# Mutating a minibinder against a DUF2796 protein

The target was the DUF2796 domain-containing protein from Saccharobesus litoralis, possibly a single domain of it.

Target sequence: MGLACGLFACSTVVNAEIHQAHVHGEAELMLVLEHNKLAIEITTPAANLVGFEYQASTKQEKQAVAKAQAYLRQANKVFTLTGGDCHLHHSHADFSSVLTSHDQHHDDHDKHAHDKQTHEKHSDHHKEHEKHAHSDHKAHSDQHGEVTASYEFECNNASELTAITVNLFSQFSALYKINASWISTTQQGANVLTKNQAQLRLNR

Starting binder: SAEEEARIRREGRATLQKGAPVVQKVQAKIAAGELTPQETEDLADLYIIYLRIAERLPPGEPLKPILLKAAELSYSLLKKIAS

Folding the sequences together gives this model.
């Protein structure tokens, strides 16, 4: 009769089976607090910020990227830090999934009208045949263009940091949910943030 | 293998999300000694998973030290349970 608890050895509370990582409207936030340093990383499908996930080519698309970049650089607007007396030391936003370095450096008004002359004395590079690769194939087959933004703060009173408010929802209407994780030396937590509940409480 | 690294990063982030309640439950119950064997095993499994994901990431990957820190926290709690 004693076949009690030997049957269920499934201990995979953390299920690594199927992970749906790329969900439009959702982003991931990771926060690490170690001594006096606060690191925050946001990862999101690019469409949540700019409305597409292919390399920007039109003026409107490039402007959407530039606007998103400019907002994300303003850490004091992106985050409201409650307590801790934290100051930004470093930030970086990686939009390379929707930009091409050649297009940014090459298309700065190198007027194709001048290229149509039979005598092309140009200092510009002739790598434009590789730009064709970002047309239809890139736009529809790459639905996982992601943007990563990283922030590092130094906090004079890190033990007094109690909450972080994430101010992205009003700026980016396509974003409705952030899956936040946080880790300190002594604690780990997770929260789902929305427009109506945008505060990540650390709870020590 | 950039696509594989991206998949490993997504796995690591998902594991941190799903692992947080496991850690929080242990922290809430550890002082009273009220942990079940399953809860302890779940934490031990989580520790191993954090390490295995971290080992699959290249040394310069920012997520790697984060996963190692999460593993360190899980290990410190396991030691406290054993004492």
């Amino acid at each position: 009769m004693g076949l009690a608890c030997g049957l269920f050895a499934c201990s995979t509370v953390v299920n690594a089976e199927i992970h749906q990582a790329h969900v439009h409207g959702e982003a991931e936030l990771m926060l690490v607090l170690e001594h006096n340093k606060l690191a925050i990383e946001i990862t999101t499908p690019a469409a949540n910020l700019v409305g597409f996930e292919y390399q920007a080519s039109t003026k409107q698309e490039k402007q959407a990227v530039a606007k998103a970049q400019a907002y994300l650089r303003q850490a004091n607007k992106v985050f409201t830090l409650t307590g801790g007396d934290c100051h930004l030391h470093h930030s970086h936003a990686d939009f390379s999934s929707v930009l091409t370095s050649h297009d940014q450096h090459h298309d700065d008004h190198d007027k194709h009208a001048h290229d149509k002359q039979t005598h092309e004395k140009h200092s510009d590079h002739h790598k434009e045949h590789e730009k064709h690769a970002h047309s239809d194939h890139k736009a529809h087959s790459d639905q996982h263009g992601e943007v990563t933004a990283s922030y590092e703060f130094e906090c004079n009173n890190a033990s007094e940091l109690t909450a972080i408010t994430v101010n992205l929802f009003s700026q980016f209407s396509a974003l409705y949910k952030i899956n936040a994780s946080w880790i300190s030396t002594t604690q780990q937590g997770a929260n789902v943030l929305t427009k109506n509940q945008a505060q990540l409480r650390l709870n020590r | 293998s950039a696509e594989e690294e991206a998949r490993i990063r997504r796995e690591g982030r998902a594991t941190l999300q799903k692992g947080a309640p496991v850690v929080q439950k242990v922290q809430a119950k550890i002082a009273a000694g009220e942990l079940t064997p399953q809860e302890t095993e779940d934490l031990a499994d989580l520790y191993i998973i954090y390490l295995r994901i971290a080992e699959r990431l290249p040394p310069g990957e920012p997520l790697k030290p984060i996963l190692l820190k999460a593993a360190e926290l899980s290990y410190s709690l396991l030691k406290k349970i054993a004492s």

All structures and outcomes here were computed: each verdict came from scoring a predicted interface, not from an experiment.

## Trial 1: P62L

P62L, in the binder's third helix, was predicted to improve binding. The proline had made no steady contact, whereas leucine packed against E41 on a target strand, although binder L16 and Q27 lost their packing on target M30 and Q187. Leucine's longer reach probably helped, and it may also have suited the helix better. This design became the template.

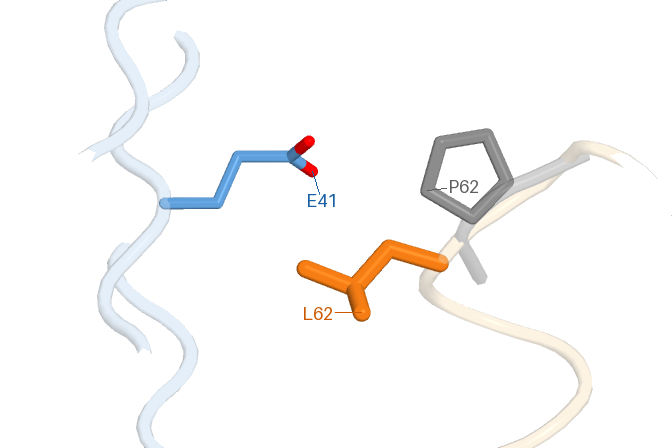
P62L beside target E41, with the old side chain in gray, the new one in orange and target residues in blue. Dashes in these pictures mark polar contacts in a single prediction; only those that persist from model to model count as bonds in the text.

## Trial 2: K69A

Predicted affinity decreased with K69A, also in the third helix. The lysine had formed a salt bridge with target E34 and packed against E34 and I183. Alanine only grazed target V32 and I183, and the binder shifted. Lysine offers both a positive tip and a long nonpolar stem, and losing either could explain the decline. K69 was kept.

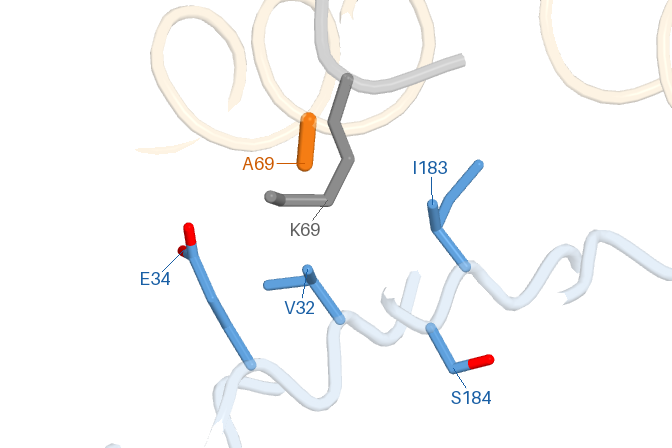
K69A with target V32, E34, I183 and S184.

## Trial 3: E11R

E11R, a charge reversal in the first helix, was predicted to be neutral. Glutamate had no stable partner on the target, and arginine merely brushed target I18. Binder L62 also lost its contact with target E41, without evident cost. The template was unchanged.

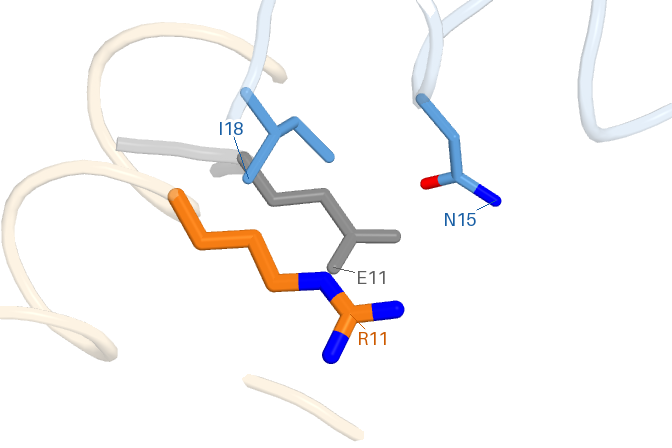
E11R with target N15 and I18.

## Trial 4: Q17T

Q17T, in the first helix, was predicted to impair binding severely. Glutamine had packed on target N179 and hydrogen-bonded to S181 and the backbone of A180. Threonine made only glancing contact with target E28, M30 and S181. The binder shifted, and its Q24 lost a hydrogen bond to the backbone of target Q188. Though polar, threonine was probably too short to replace the amide's bonds. Q17 stayed.

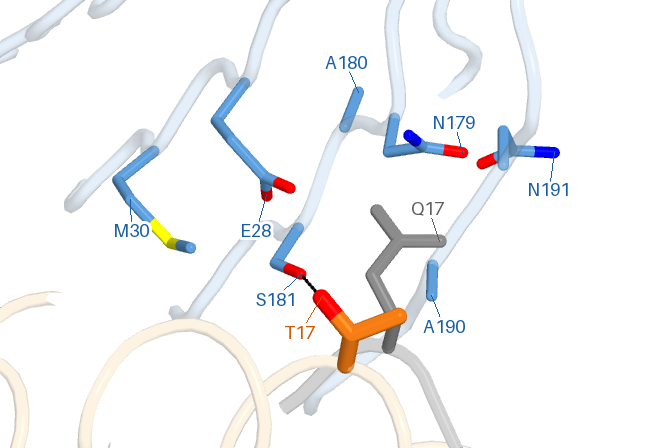
Q17T among target E28, M30, N179, A180, S181, A190 and N191.

## Trial 5: R52K

Predicted affinity was essentially unchanged by R52K. Neither side chain at this second-helix position made lasting contact with the target, and the swap preserved the positive charge. The mutation was not adopted.

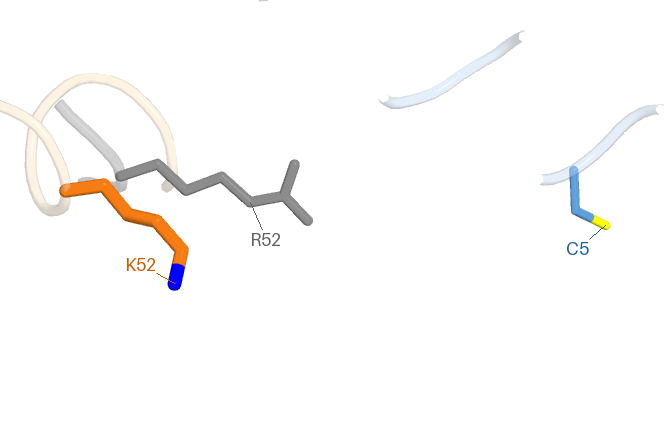
R52K with target C5.

## Trial 6: R13F

With R13F, the design was expected to be a stronger binder. This first-helix arginine had packed on target E28 and M30. Phenylalanine kept both contacts and added N179 as the pose adjusted. A flat, nonpolar ring plausibly covered the methionine and its neighbours better than a flexible, charged chain, even with a glutamate nearby. R13F joined P62L in the template.

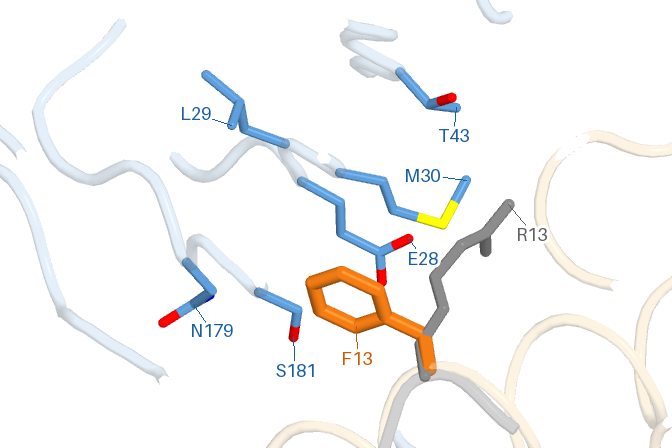
R13F with target E28, L29, M30, T43, N179 and S181.

## Trial 7: L63A

L63A left the score about where it was. Alanine still packed on target M30 from the third helix, as leucine had, while contact with target S181 passed from binder L16 to F13. Leucine's extra bulk apparently contributed little. The template retained L63.

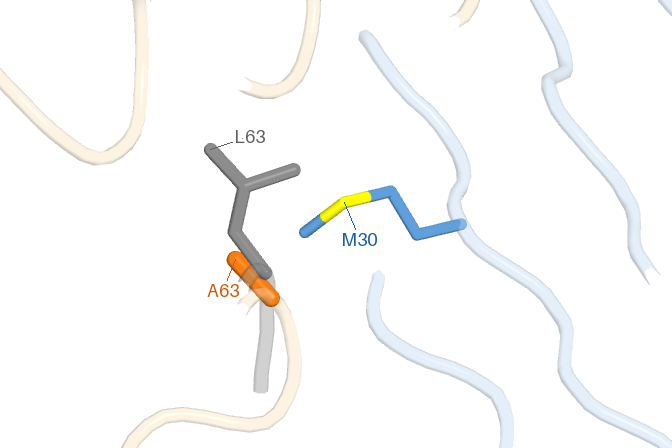
L63A beside target M30.

## Trial 8: Q17L

Q17L was predicted to be strongly deleterious. Glutamine's hydrogen bonds to target S181 and the A180 backbone disappeared, and the binder adopted a different pose, with leucine against target E28 and M30. Leucine approaches glutamine in size, but its side chain cannot hydrogen-bond. Together with Q17T, this suggested that the position needed both reach and a polar tip. The mutation was discarded.

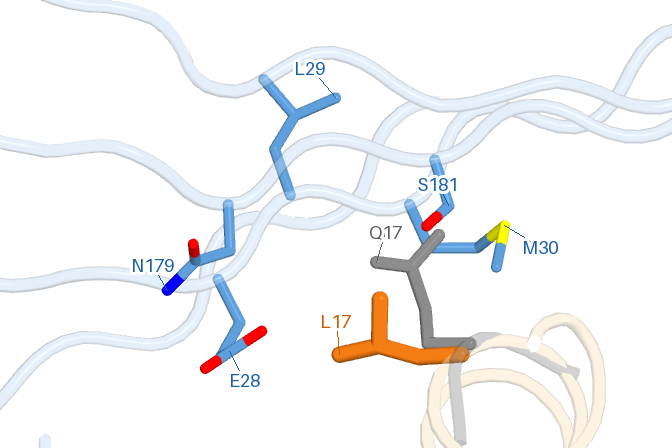
Q17L with target E28, L29, M30, N179 and S181, with the old binder laid onto the new pose.

## Trial 9: P65H

Predicted affinity increased with P65H, in the third helix. Proline had made no consistent contact, but histidine packed on target V32 and hydrogen-bonded to E34. The pose shifted, bringing binder R10, F13 and L62 against target Q20, S181 and V32, respectively. Histidine's ring and polar nitrogens seemed well matched to a nonpolar residue lying beside an acidic one, though the repositioning may have contributed too. The template now carried P62L, R13F and P65H.

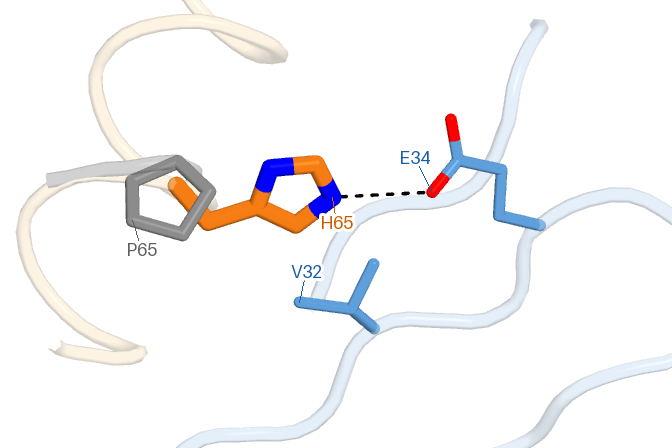
P65H with target V32 and E34.

## Trial 10: F13A

F13A was inferior to the template by the score. The ring had spanned target E28, M30, N179 and S181, and alanine reached only E28. Binder L16 and Q17 picked up packing on target M30 and N179, but this apparently did not make up for the ring. F13 was retained.

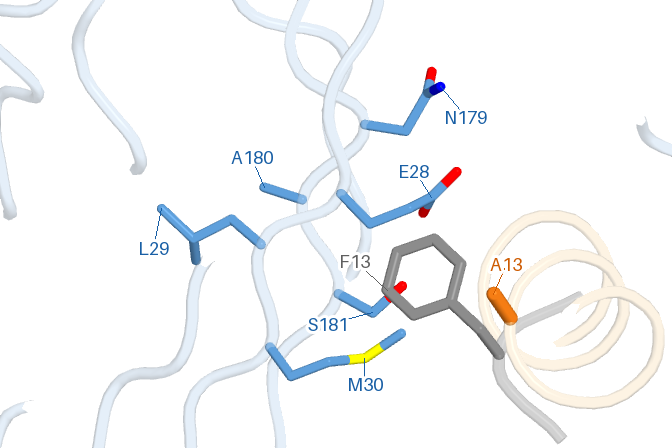
F13A with target E28, L29, M30, N179, A180 and S181.

## Trial 11: L16F

L16F, in the first helix, was predicted to make little difference. Leucine had packed on target S181, with its backbone hydrogen-bonded to Q188. Phenylalanine packed on target S181, W182, I183 and Q188, but that backbone bond was lost, as was the bond from binder Y50 to Q188. Binder A20 and I66 also lost some packing. Gains and losses seemed to cancel, and L16 stayed.

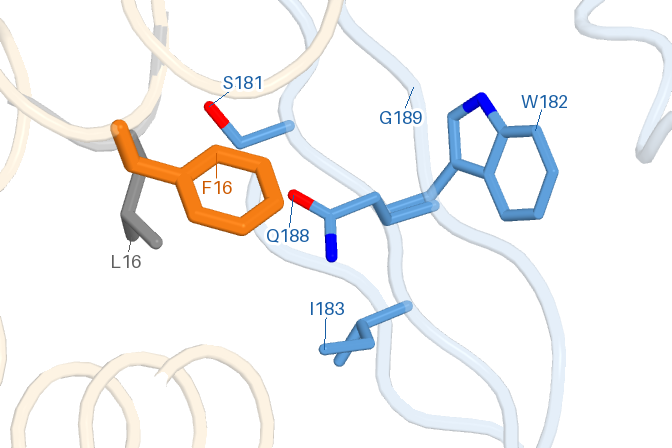
L16F with target S181, W182, I183, Q188 and G189.

## Trial 12: A20I

Predicted affinity fell sharply with A20I. This first-helix alanine had rested against the target strand at Q188, G189 and A190. Isoleucine kept those contacts and added S181, yet binder Y50 lost its hydrogen bond to target Q188, and binder F13 and I66 lost contact with target S181 and W182. The branched side chain probably crowded a close fit, disturbing other contacts. The mutation was rejected.

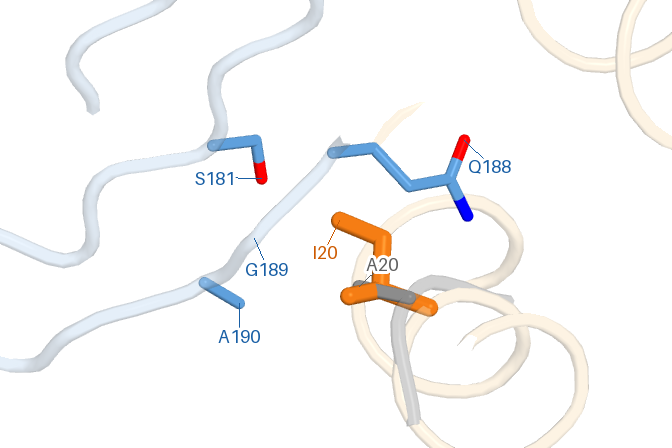
A20I with target S181, Q188, G189 and A190.

## Trial 13: E11D

E11D was predicted to be neutral. Neither acidic side chain engaged the target steadily, and the loss of packing between binder R10 and target Q20 had no clear effect. As with E11R, the position seemed to matter little, and the template stood.

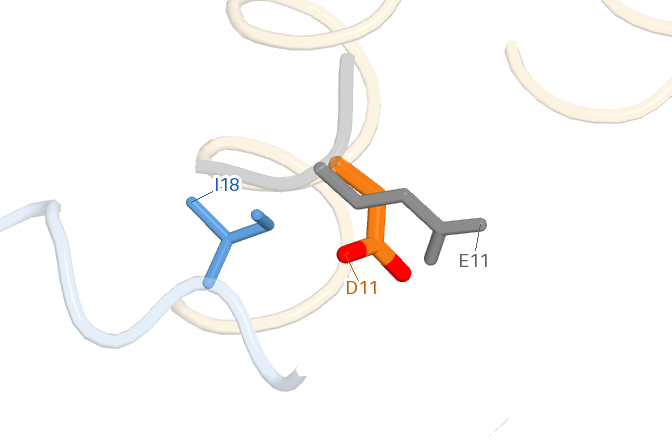
E11D with target I18.

## Trial 14: F13N

The F13N variant was expected to be a weaker binder. Like alanine, asparagine kept only the contact with target E28, giving up M30, N179 and S181. The comparison of all the residues tried here pointed to a need for a broad nonpolar surface, since the long arginine had also scored below phenylalanine. F13 remained.

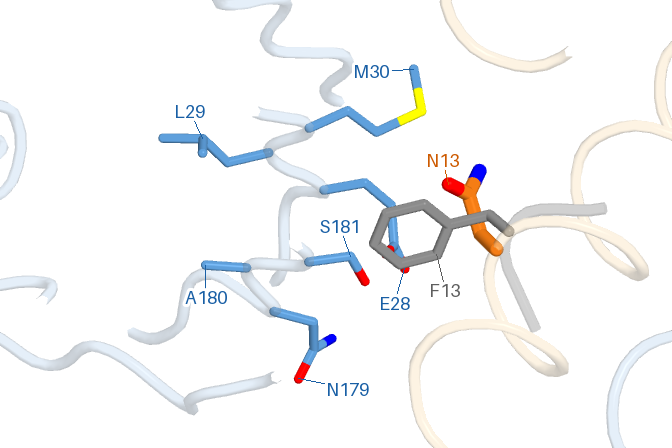
F13N with target E28, L29, M30, N179, A180 and S181.

## Trial 15: A70S

A70S had no appreciable effect on predicted affinity. Both small residues at this third-helix position only skimmed target I183 and Q188, and the added hydroxyl found no hydrogen-bond partner on the target. Binder L73 gained packing on target I183 without evident benefit. The template kept A70.

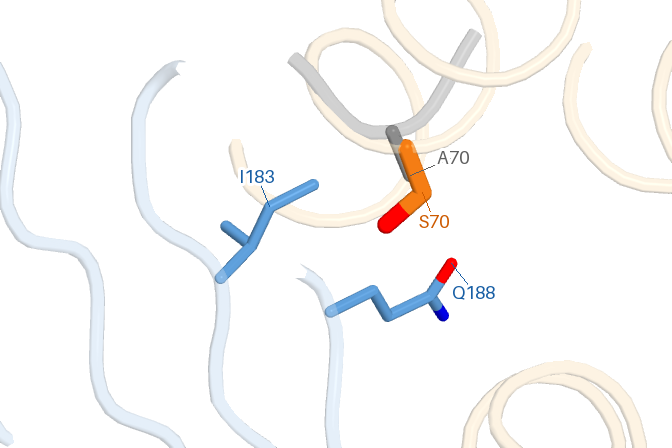
A70S with target I183 and Q188.

## Trial 16: A20Y

A20Y was predicted to impair binding. Tyrosine packed on target Q188, G189 and A190, as alanine had, but the binder shifted. Its Q24 lost the hydrogen bond to the target Q188 backbone, and its R10 and F13 lost packing on target Q20 and S181. Crowding was again a likely cause. The penalty was smaller than with isoleucine, so size alone did not set the cost. A20 stayed.

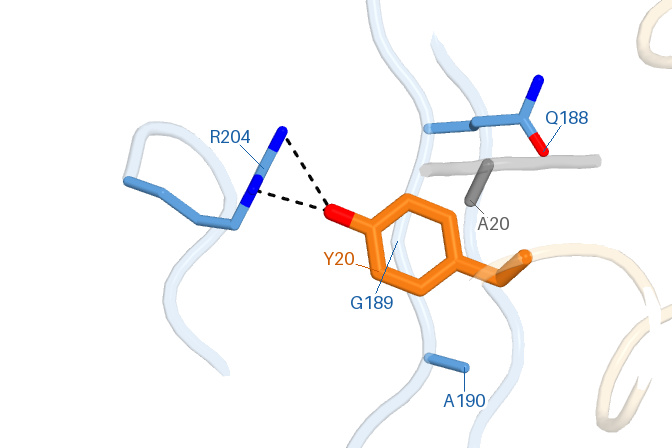
A20Y with target Q188, G189, A190 and R204.

## Trial 17: G19P

G19P was far inferior by the score. Glycine had only lightly touched target Q188, and proline made no steady contact, while the neighbouring binder A20 lost its packing on Q188. These small changes hardly explained so large a drop. Proline lacks a backbone NH and may have strained the first helix, in the middle of its binding stretch. It was not carried forward.

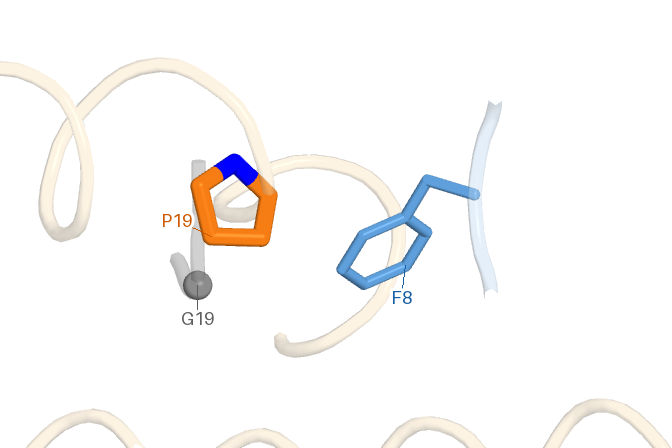
G19P with target F8.

## Trial 18: R10E

R10E, in the first helix, was predicted to leave binding much the same. Arginine had packed on the target loop at Q20 and A21 and hydrogen-bonded to the Q20 backbone. Glutamate lost that bond and packed on target H19 and A21. This contact appeared to tolerate either charge, and the template kept R10.

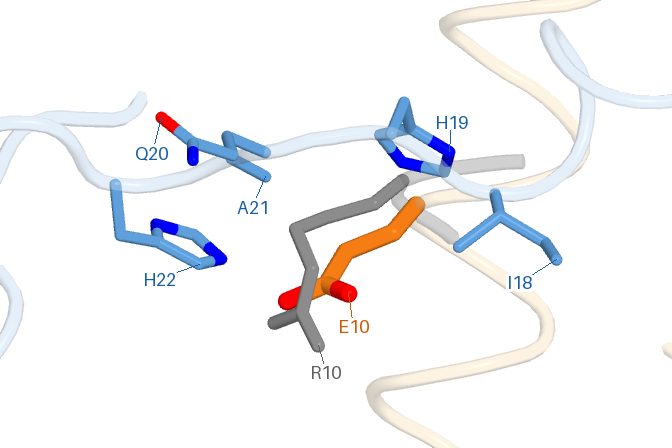
R10E with target I18, H19, Q20, A21 and H22.

## The final design

The best design was the template from trial 9, carrying R13F, P62L and P65H. It was far superior to the starting binder by the score, and its interface was predicted with confidence.

Final binder: SAEEEARIRREGFATLQKGAPVVQKVQAKIAAGELTPQETEDLADLYIIYLRIAERLPPGELLKHILLKAAELSYSLLKKIAS

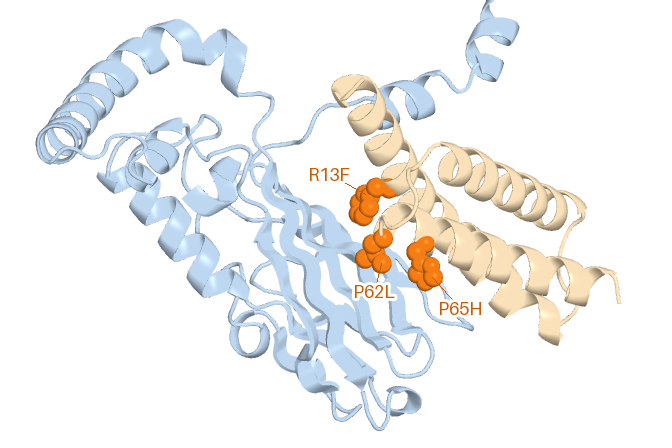
The final complex, with the target in pale blue, the binder in pale orange and the side chains that differ from the start as orange spheres.

## What this target wants from a binder

The predictions favored a binder that laid its first and third helices against the target's strands, combining nonpolar packing with well-placed polar bonds.

On the first helix, they favored an aromatic ring at position 13 to cover target M30 and its neighbours, glutamine at 17 to bond with target A180 and S181, and a small alanine at 20 against target Q188 to A190. On the third helix, they favored leucine at 62 over target M30, V32, A39 and E41, histidine at 65 to pack on target V32 and bond to E34, and lysine at 69 for a salt bridge to the same glutamate. Binder V23, Q24, Q27, Y50, I66 and L73 also contacted the target in the final model, but were never mutated.

Binder positions 10, 11, 16, 52, 63 and 70 tolerated the substitutions tried, with no predicted gain. The predictions argued against small side chains at 13 or 69, losing the amide at 17, bulk at 20, and proline at 19, 62 or 65. Extra contacts at a mutated residue were not enough when they came at the expense of the surrounding fit.